User: The target is a DUF4279 domain-containing protein from Actinomycetes: MGSDIVPRLAALVAWSEVQSVEEMSKIAGIAPDISLGKGQIRSGSIVSIPAKESSWKIREFGDREVPLEEVIDRLFVRVFRMRESFIALREAGCEITLELVQWMSESDPHGPGFHLDAGMLHFLAEIDAEVDVDLYLD

The starting nanobody, numbered sequentially, is: QVQLQESGGGLVQAGGSLRLSCVASGRISSSAIMVWFRQAPGKERKFVAAIYYRATDYAESVKGRFTISRDNAKNTVHLQMNSLKPEDTAVYYCHSVDLARDVEYWGKGTQVTVSS

Computed backbone of the complex, before any changes:
């Protein structure tokens, strides 16, 4: 049984209440790393509630030894080249979110912070993105 | 204004190696993305590799064979190309993108020719 937590996650996510994930991929001109269509149920969920929106994600992961800041850098070296894809998704009415996740433990209860440089902020503003940060303590 | 100049191209036999360099005439921000593209005759320009801080990304066709690196102190980016194949034949371009300042620069390119 896989009970391991993914301690560091950074993802750039497009959301749509009207587009299918296939339509979103066509608009973007690229495939996502992961997606979930409106009306589908997340794999492995104990709650059988269909998704209210399609989600379309480019994402990076790290274990506890990797600072979240480094995971963010790995995401952005990829997504900077996808600027036109995310602009097209935004122009098609998708909502864009930068999702950041950090899990902390008793051995690292304060966790490292993270940094968004001016180029990252300019990029996010250009695609009208919001930032959603989830911090957890196991 | 920053000017980018590539060097290190040339003719090499399949299986061989080349190391490309891209030298900037001025200071490039540490937050700039440095990218290598290539363009074969009659084809569209294609992404090869990018570096942003220490994070790297590669086109699938070059993963494991090419390594991008940079030396900010020398305003230089390198592309180490190993296990070269005839399909790697192209003009290789260096590209710098600074989104915060809304500027980008292109080099003039260097020819790489891989003979079978």
């Amino acid at each position: 049984m896989g009970s391991d937590i993914v301690p560091r996650l950074a993802a750039l996510v497009a959301w749509s209440e009207v587009q299918s994930v296939e339509e979103m991929s066509k608009i973007a001109g690229i495939a996502p790393d992961i997606s979930l269509g409106k009306g589908q149920i997340r794999s492995g969920s104990i709650v059988s509630i269909p998704a209210k929106e399609s989600s379309w994600k480019i994402r990076e992961f790290g274990d506890r030894e990797v600072p979240l800041e480094e995971v963010i850098d790995r995401l952005f070296v990829r997504v900077f080249r996808m600027r036109e894809s995310f602009i097209a998704l935004r122009e098609a009415g998708c909502e864009i979110t930068l999702e950041l996740v950090q899990w902390m433990s008793e051995s690292d209860p304060h966790g490292p912070g993270f940094h968004l440089d001016a180029g990252m902020l300019h990029f996010l503003a250009e695609i009208d993105a919001e930032v959603d940060v989830d911090l957890y303590l196991d | 204004q920053v000017q980018l100049q590539e060097s290190g191209g040339g003719l090499v036999q399949a299986g061989g190696s080349l190391r490309l360099s891209c030298v900037a005439s001025g200071r490039i921000s540490s937050s700039a993305i440095m990218v290598w593209f290539r363009q074969a005759p009659g084809k569209e320009r294609k992404f090869v590799a990018a570096i942003y801080y220490r994070a790297t990304d590669y086109a699938e066709s070059v993963k494991g064979r090419f390594t991008i690196s940079r030396d900010n102190a020398k305003n230089t980016v390198h592309l180490q190309m190993n296990s070269l194949k005839p399909e790697d034949t192209a003009v290789y371009y260096c590209h710098s993108v600074d989104l915060a300042r809304d500027v980008e620069y292109w080099g003039k390119g260097t020819q790489v020719t891989v003979s079978s």

Advisor: The structures and binding effects here, however plausible, are computed rather than measured.

User: The binder's Ala50, in CDR2, grazes target Val77. Following Ala50→Trp, how does binding compare with the start?

Advisor: It is predicted to be far worse, with no reliable binding pose. The bulky ring probably cannot fit against the target helix.

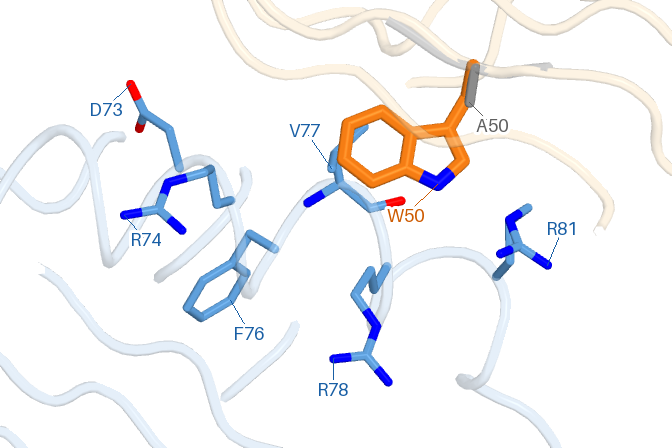
Ala50→Trp overlaid on the earlier pose near target Val77 and Arg81, with the old side chain gray, the new orange and target residues blue. Each close-up shows one of several predicted models, with close polar atoms joined by dashes; the text follows the consensus of the predictions, so the two can differ.

User: In CDR3, Ala100 rests on target Ala118. Is Ala100→Gly a gain or a loss?

Advisor: A wash, as modelled, so alanine stays. Glycine only brushes target Ala118, Gly119 and His122, suggesting the methyl group contributes little.

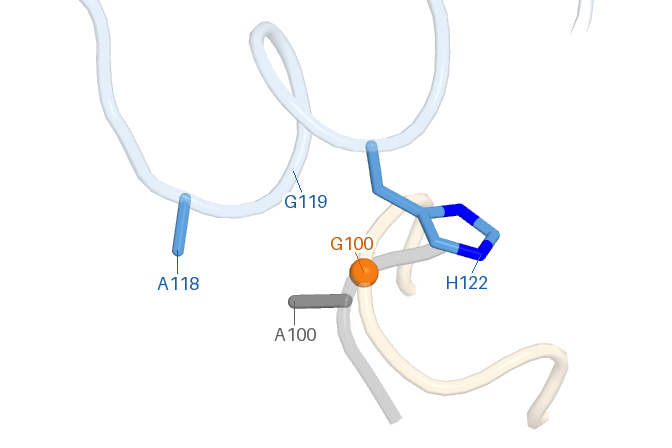
Ala100→Gly beside target Ala118, Gly119 and His122.

User: CDR3's Asp102 has no lasting target contact. Is Asp102→Leu favourable or unfavourable?

Advisor: Favourable in the prediction, and it is carried forward. Leucine just reaches target Glu126, so the benefit may come from removing a negative charge near that acid.

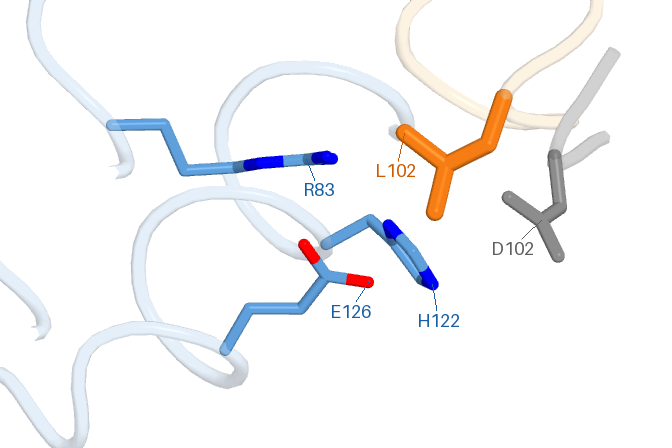
Asp102→Leu with target Arg83, His122 and Glu126.

User: In CDR2, Thr56 grazes target Val77, while Asp57 contacts Val77 and Arg78 and salt-bridges Arg81. In CDR3, Leu99 meets target Phe80 and Gly119, and Ala100 meets Ala118. Does Thr56→Met + Asp57→Trp + Leu99→Asn + Ala100→Tyr hold on more tightly?

Advisor: Seemingly not; its predicted grip loosens greatly, and no convincing pose emerges. Losing the salt bridge and leucine's hydrophobic contact could both matter, but no swap can be singled out.

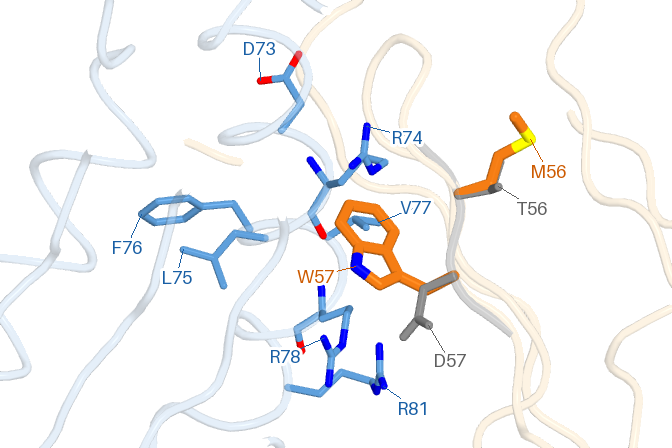
Asp57→Trp + Thr56→Met overlaid on the earlier pose near target Val77, Arg78 and Arg81.

User: CDR1's Ile33 touches target Phe80. CDR2's Tyr52 lies against target Phe76, Val77 and Met120 and hydrogen-bonds to Asp117. Does Ile33→Thr + Tyr52→Glu + Ala100→Lys + Leu102→Tyr improve or worsen binding?

Advisor: It worsens predicted binding sharply, leaving the placement uncertain. Polar replacements at 33 and 52 plausibly suit this hydrophobic patch poorly.

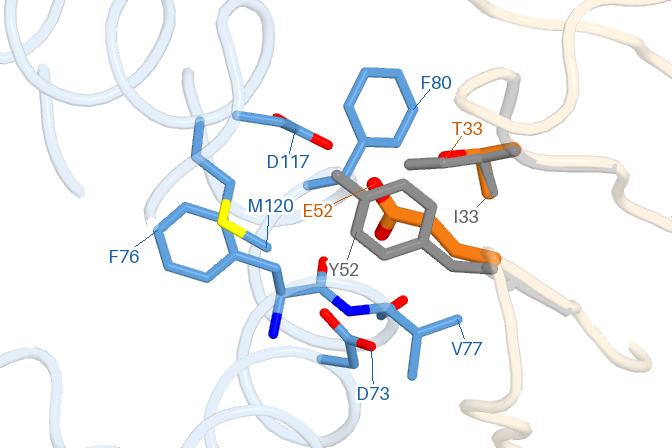
Tyr52→Glu + Ile33→Thr overlaid on the earlier pose near target Phe76, Phe80 and Asp117.

User: CDR2's Ala55 nestles against target Asp73, Arg74 and Val77. How does Tyr52→Phe + Ala55→Arg + Asp57→Met + Leu102→Ile look?

Advisor: Poor; computed binding deteriorates badly, without a dependable pose. Arginine may crowd the helix, and methionine cannot salt-bridge target Arg81, though the four effects are entangled.

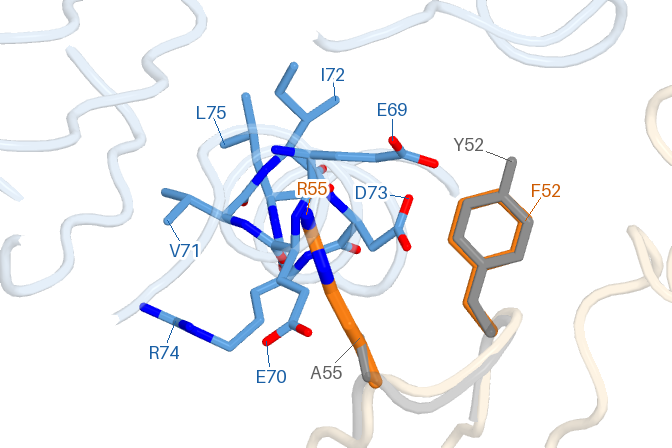
Ala55→Arg + Tyr52→Phe overlaid on the earlier pose near target Asp73 and Arg74.

User: CDR1's Ala32 makes no consistent target contact. Following Ala32→Asp, how does the binder compare with the best design so far?

Advisor: It is expected to bind comparably, and alanine stays. Aspartate finds no steady partner either, which probably explains the indifference.

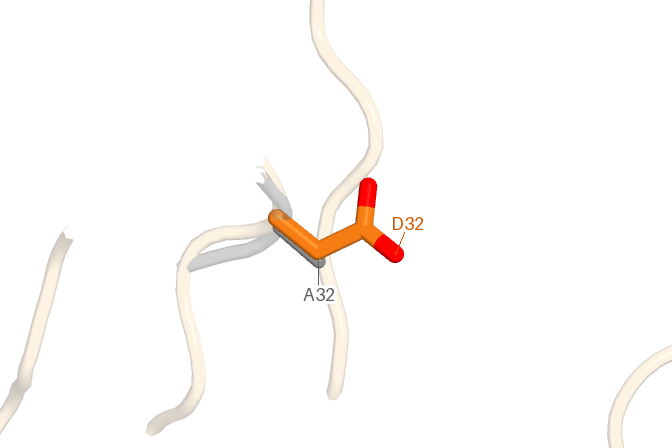
Ala32→Asp, with no target residue close enough to draw.

User: Back at binder Ala100, against target Ala118, is Ala100→Asp a gain or a loss?

Advisor: A large predicted loss. Aspartate keeps that contact and adds a hydrogen bond to target His122, so the contacts don't explain it. Partly burying a charge may cost more than the bond repays.

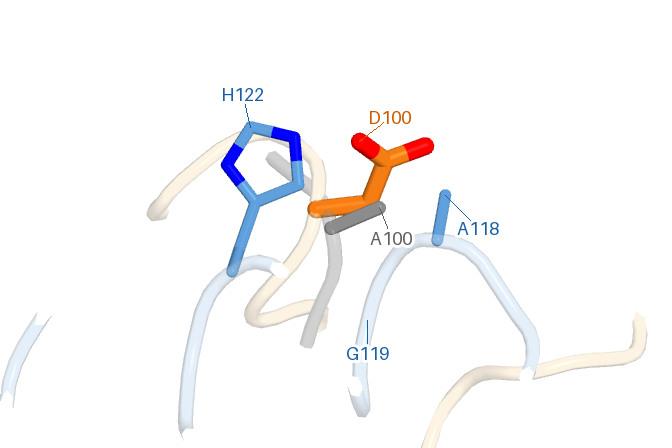
Ala100→Asp beside target Ala118, Gly119 and His122.

User: Binder Ile33 and Leu99 both touch target Phe80, CDR2's Ile51 skims target Val77, and binder Leu102 skims Glu126. Is Ile33→Met + Ile51→Asp + Leu99→His + Leu102→Tyr favourable or unfavourable?

Advisor: Strongly unfavourable, by prediction. Without a trustworthy pose the cause is unclear, but greater polarity at 51 and 99 might disturb the nanobody's own packing and its hydrophobic contacts.

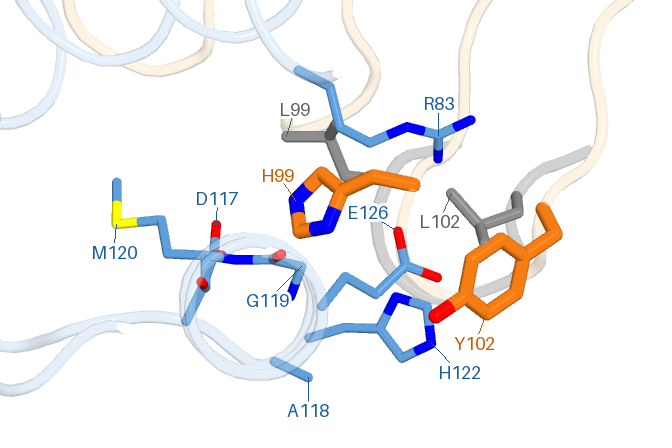
Leu99→His + Leu102→Tyr overlaid on the earlier pose near target Gly119, His122 and Glu126.

User: CDR1's Ser31 lightly touches target Asp117, and binder Ala50 brushes Val77 and Arg81. Does Ser31→Arg + Ala50→Ser + Tyr52→Lys + Ala100→Ser grip more tightly?

Advisor: Seemingly not; the modelled grip is much looser and the pose unresolved. Losing the aromatic ring at 52 is one possible cause among several.

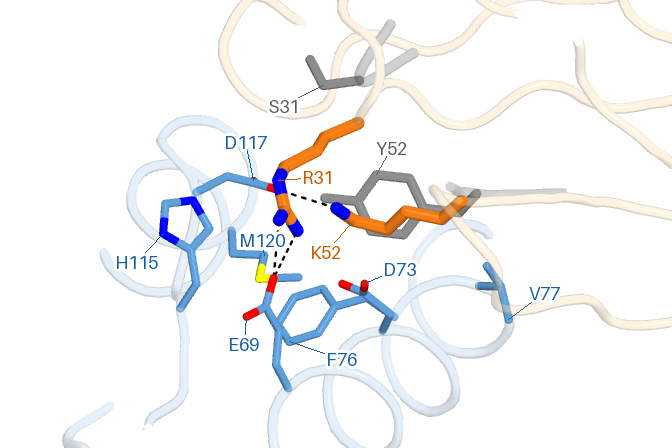
Tyr52→Lys + Ser31→Arg near target Asp73, Phe76 and Asp117.

User: Binder Ala50, Tyr52 and Thr56 all border target Val77. Does Ala50→Asp + Tyr52→Ser + Thr56→His + Leu102→Thr improve or worsen binding?

Advisor: It worsens computed binding severely, with no settled pose. Serine may leave the hydrophobic patch uncovered, though the other swaps could contribute.

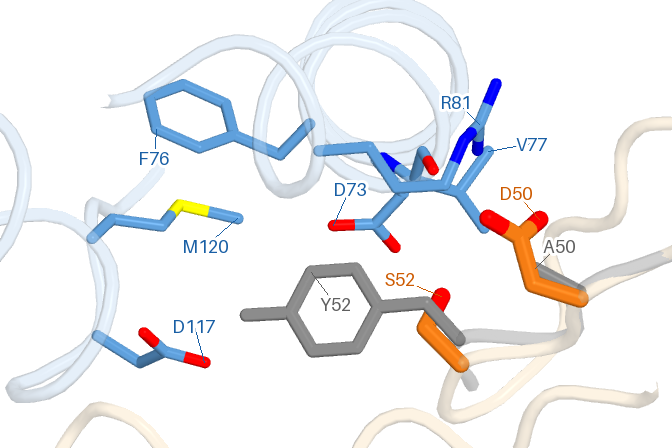
Tyr52→Ser + Ala50→Asp overlaid on the earlier pose near target Phe76, Val77 and Arg81.

User: How does Tyr52→Arg look alone, given tyrosine's contacts with target Phe76, Val77, Met120 and Asp117?

Advisor: Poor; predicted binding deteriorates. Arginine salt-bridges target Asp73 and Asp117 and still meets Phe76 and Val77, but loses Met120. Charge pairing apparently cannot replace the ring's packing. The best design so far still carries only Asp102→Leu.

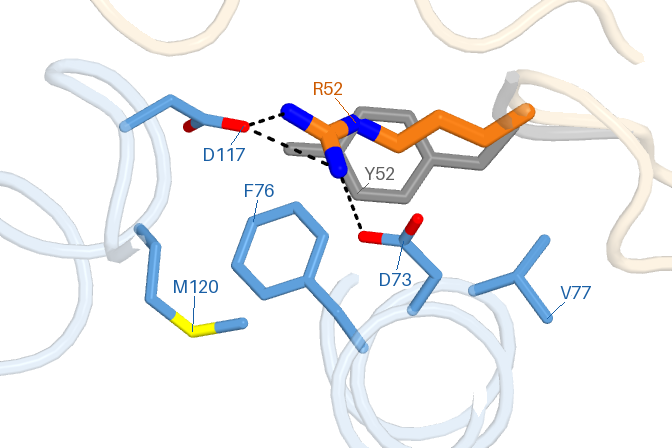
Tyr52→Arg among target Asp73, Phe76, Val77, Asp117 and Met120.

User: Binder Leu99 sits against target Phe80 and Gly119. Is Leu99→Phe favourable or unfavourable?

Advisor: Favourable, as modelled, and it is kept. Phenylalanine retains both contacts and adds target Phe76 and Phe123, while binder Ile33 also reaches Phe76. The larger ring likely fills this aromatic cluster better.

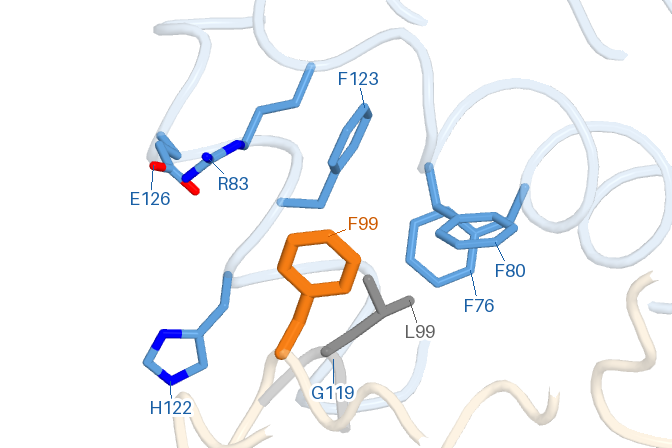
Leu99→Phe among target Phe76, Phe80, Gly119 and Phe123.

User: Binder Ile33 now meets target Phe76 and Phe80, and binder Tyr52 meets Asp73, Phe76 and Val77. Tyr52 and its CDR2 neighbour Tyr53 hydrogen-bond to target Asp117, while CDR3's Val97 grazes Phe80. Does Ile33→Leu + Tyr52→Phe + Tyr53→Arg + Val97→Ile hold on more tightly?

Advisor: Seemingly yes, by prediction, and all four carry forward. Arg53 salt-bridges target Glu69, Asp73 and Asp117. Phe52 gives up the hydrogen bond but adds target Phe80 and Met120. Leu33 shifts to target Val77, and Ile97 has no stable contact. Binder Val35 and Ala50 lose their packing against Phe80, as does Phe99 against Phe76. Matching the acidic cluster while keeping a ring at 52 may outweigh those losses, though no swap is isolated.

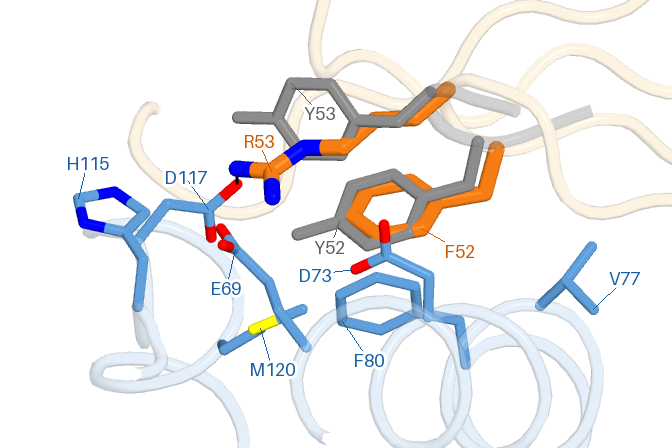
Tyr52→Phe + Tyr53→Arg with target Glu69, Asp73, Phe80, Asp117 and Met120.

User: Binder Ile51 only skims target Val77. Does Ile51→Leu improve or worsen binding?

Advisor: Neither; the prediction looks neutral, so isoleucine stays. Leucine makes the same glancing contact, and is probably too similar to matter.

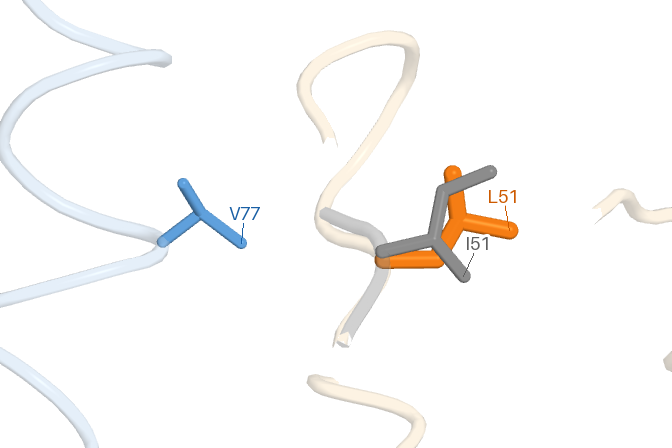
Ile51→Leu beside target Val77.

User: Binder Arg53 pairs with target Glu69, Asp73 and Asp117. How does Arg53→Lys look?

Advisor: Unremarkable, with computed binding about unchanged, so arginine stays. Lysine bridges Asp73 and Asp117 but not Glu69, suggesting positive charge matters more than that extra bridge.

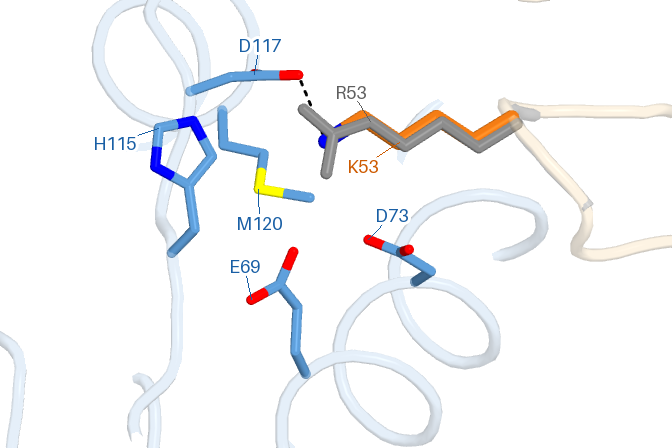
Arg53→Lys near target Glu69, Asp73 and Asp117.

User: Which design is best overall?

Advisor: The one carrying Ile33→Leu + Tyr52→Phe + Tyr53→Arg + Val97→Ile + Leu99→Phe + Asp102→Leu. It is predicted to bind far better than the start, with a confidently modelled interface: QVQLQESGGGLVQAGGSLRLSCVASGRISSSALMVWFRQAPGKERKFVAAIFRRATDYAESVKGRFTISRDNAKNTVHLQMNSLKPEDTAVYYCHSIDFARLVEYWGKGTQVTVSS

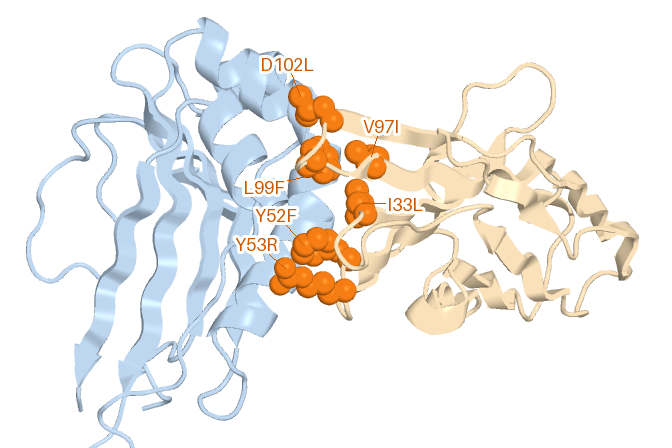
The final complex, target pale blue and binder pale orange, with side chains that differ from the start as orange spheres.

User: What does this target want from a binder?

Advisor: The predictions favour aromatic rings at binder positions 52 and 99, covering target Phe76, Val77, Phe80, Met120 and Phe123, with a hydrophobic side chain at 33 alongside. Complementary charges flank that patch: arginine or lysine at 53 for target Asp73 and Asp117, and probably aspartate at 57 for target Arg81, which framework Phe47 also touches.

They also favour small residues at 50, 100 and perhaps 55, and leucine over aspartate at 102, near target Glu126. They argue against bulk at 50, an acid at 100, and trading the ring at 52 for a charge, even one that forms new salt bridges.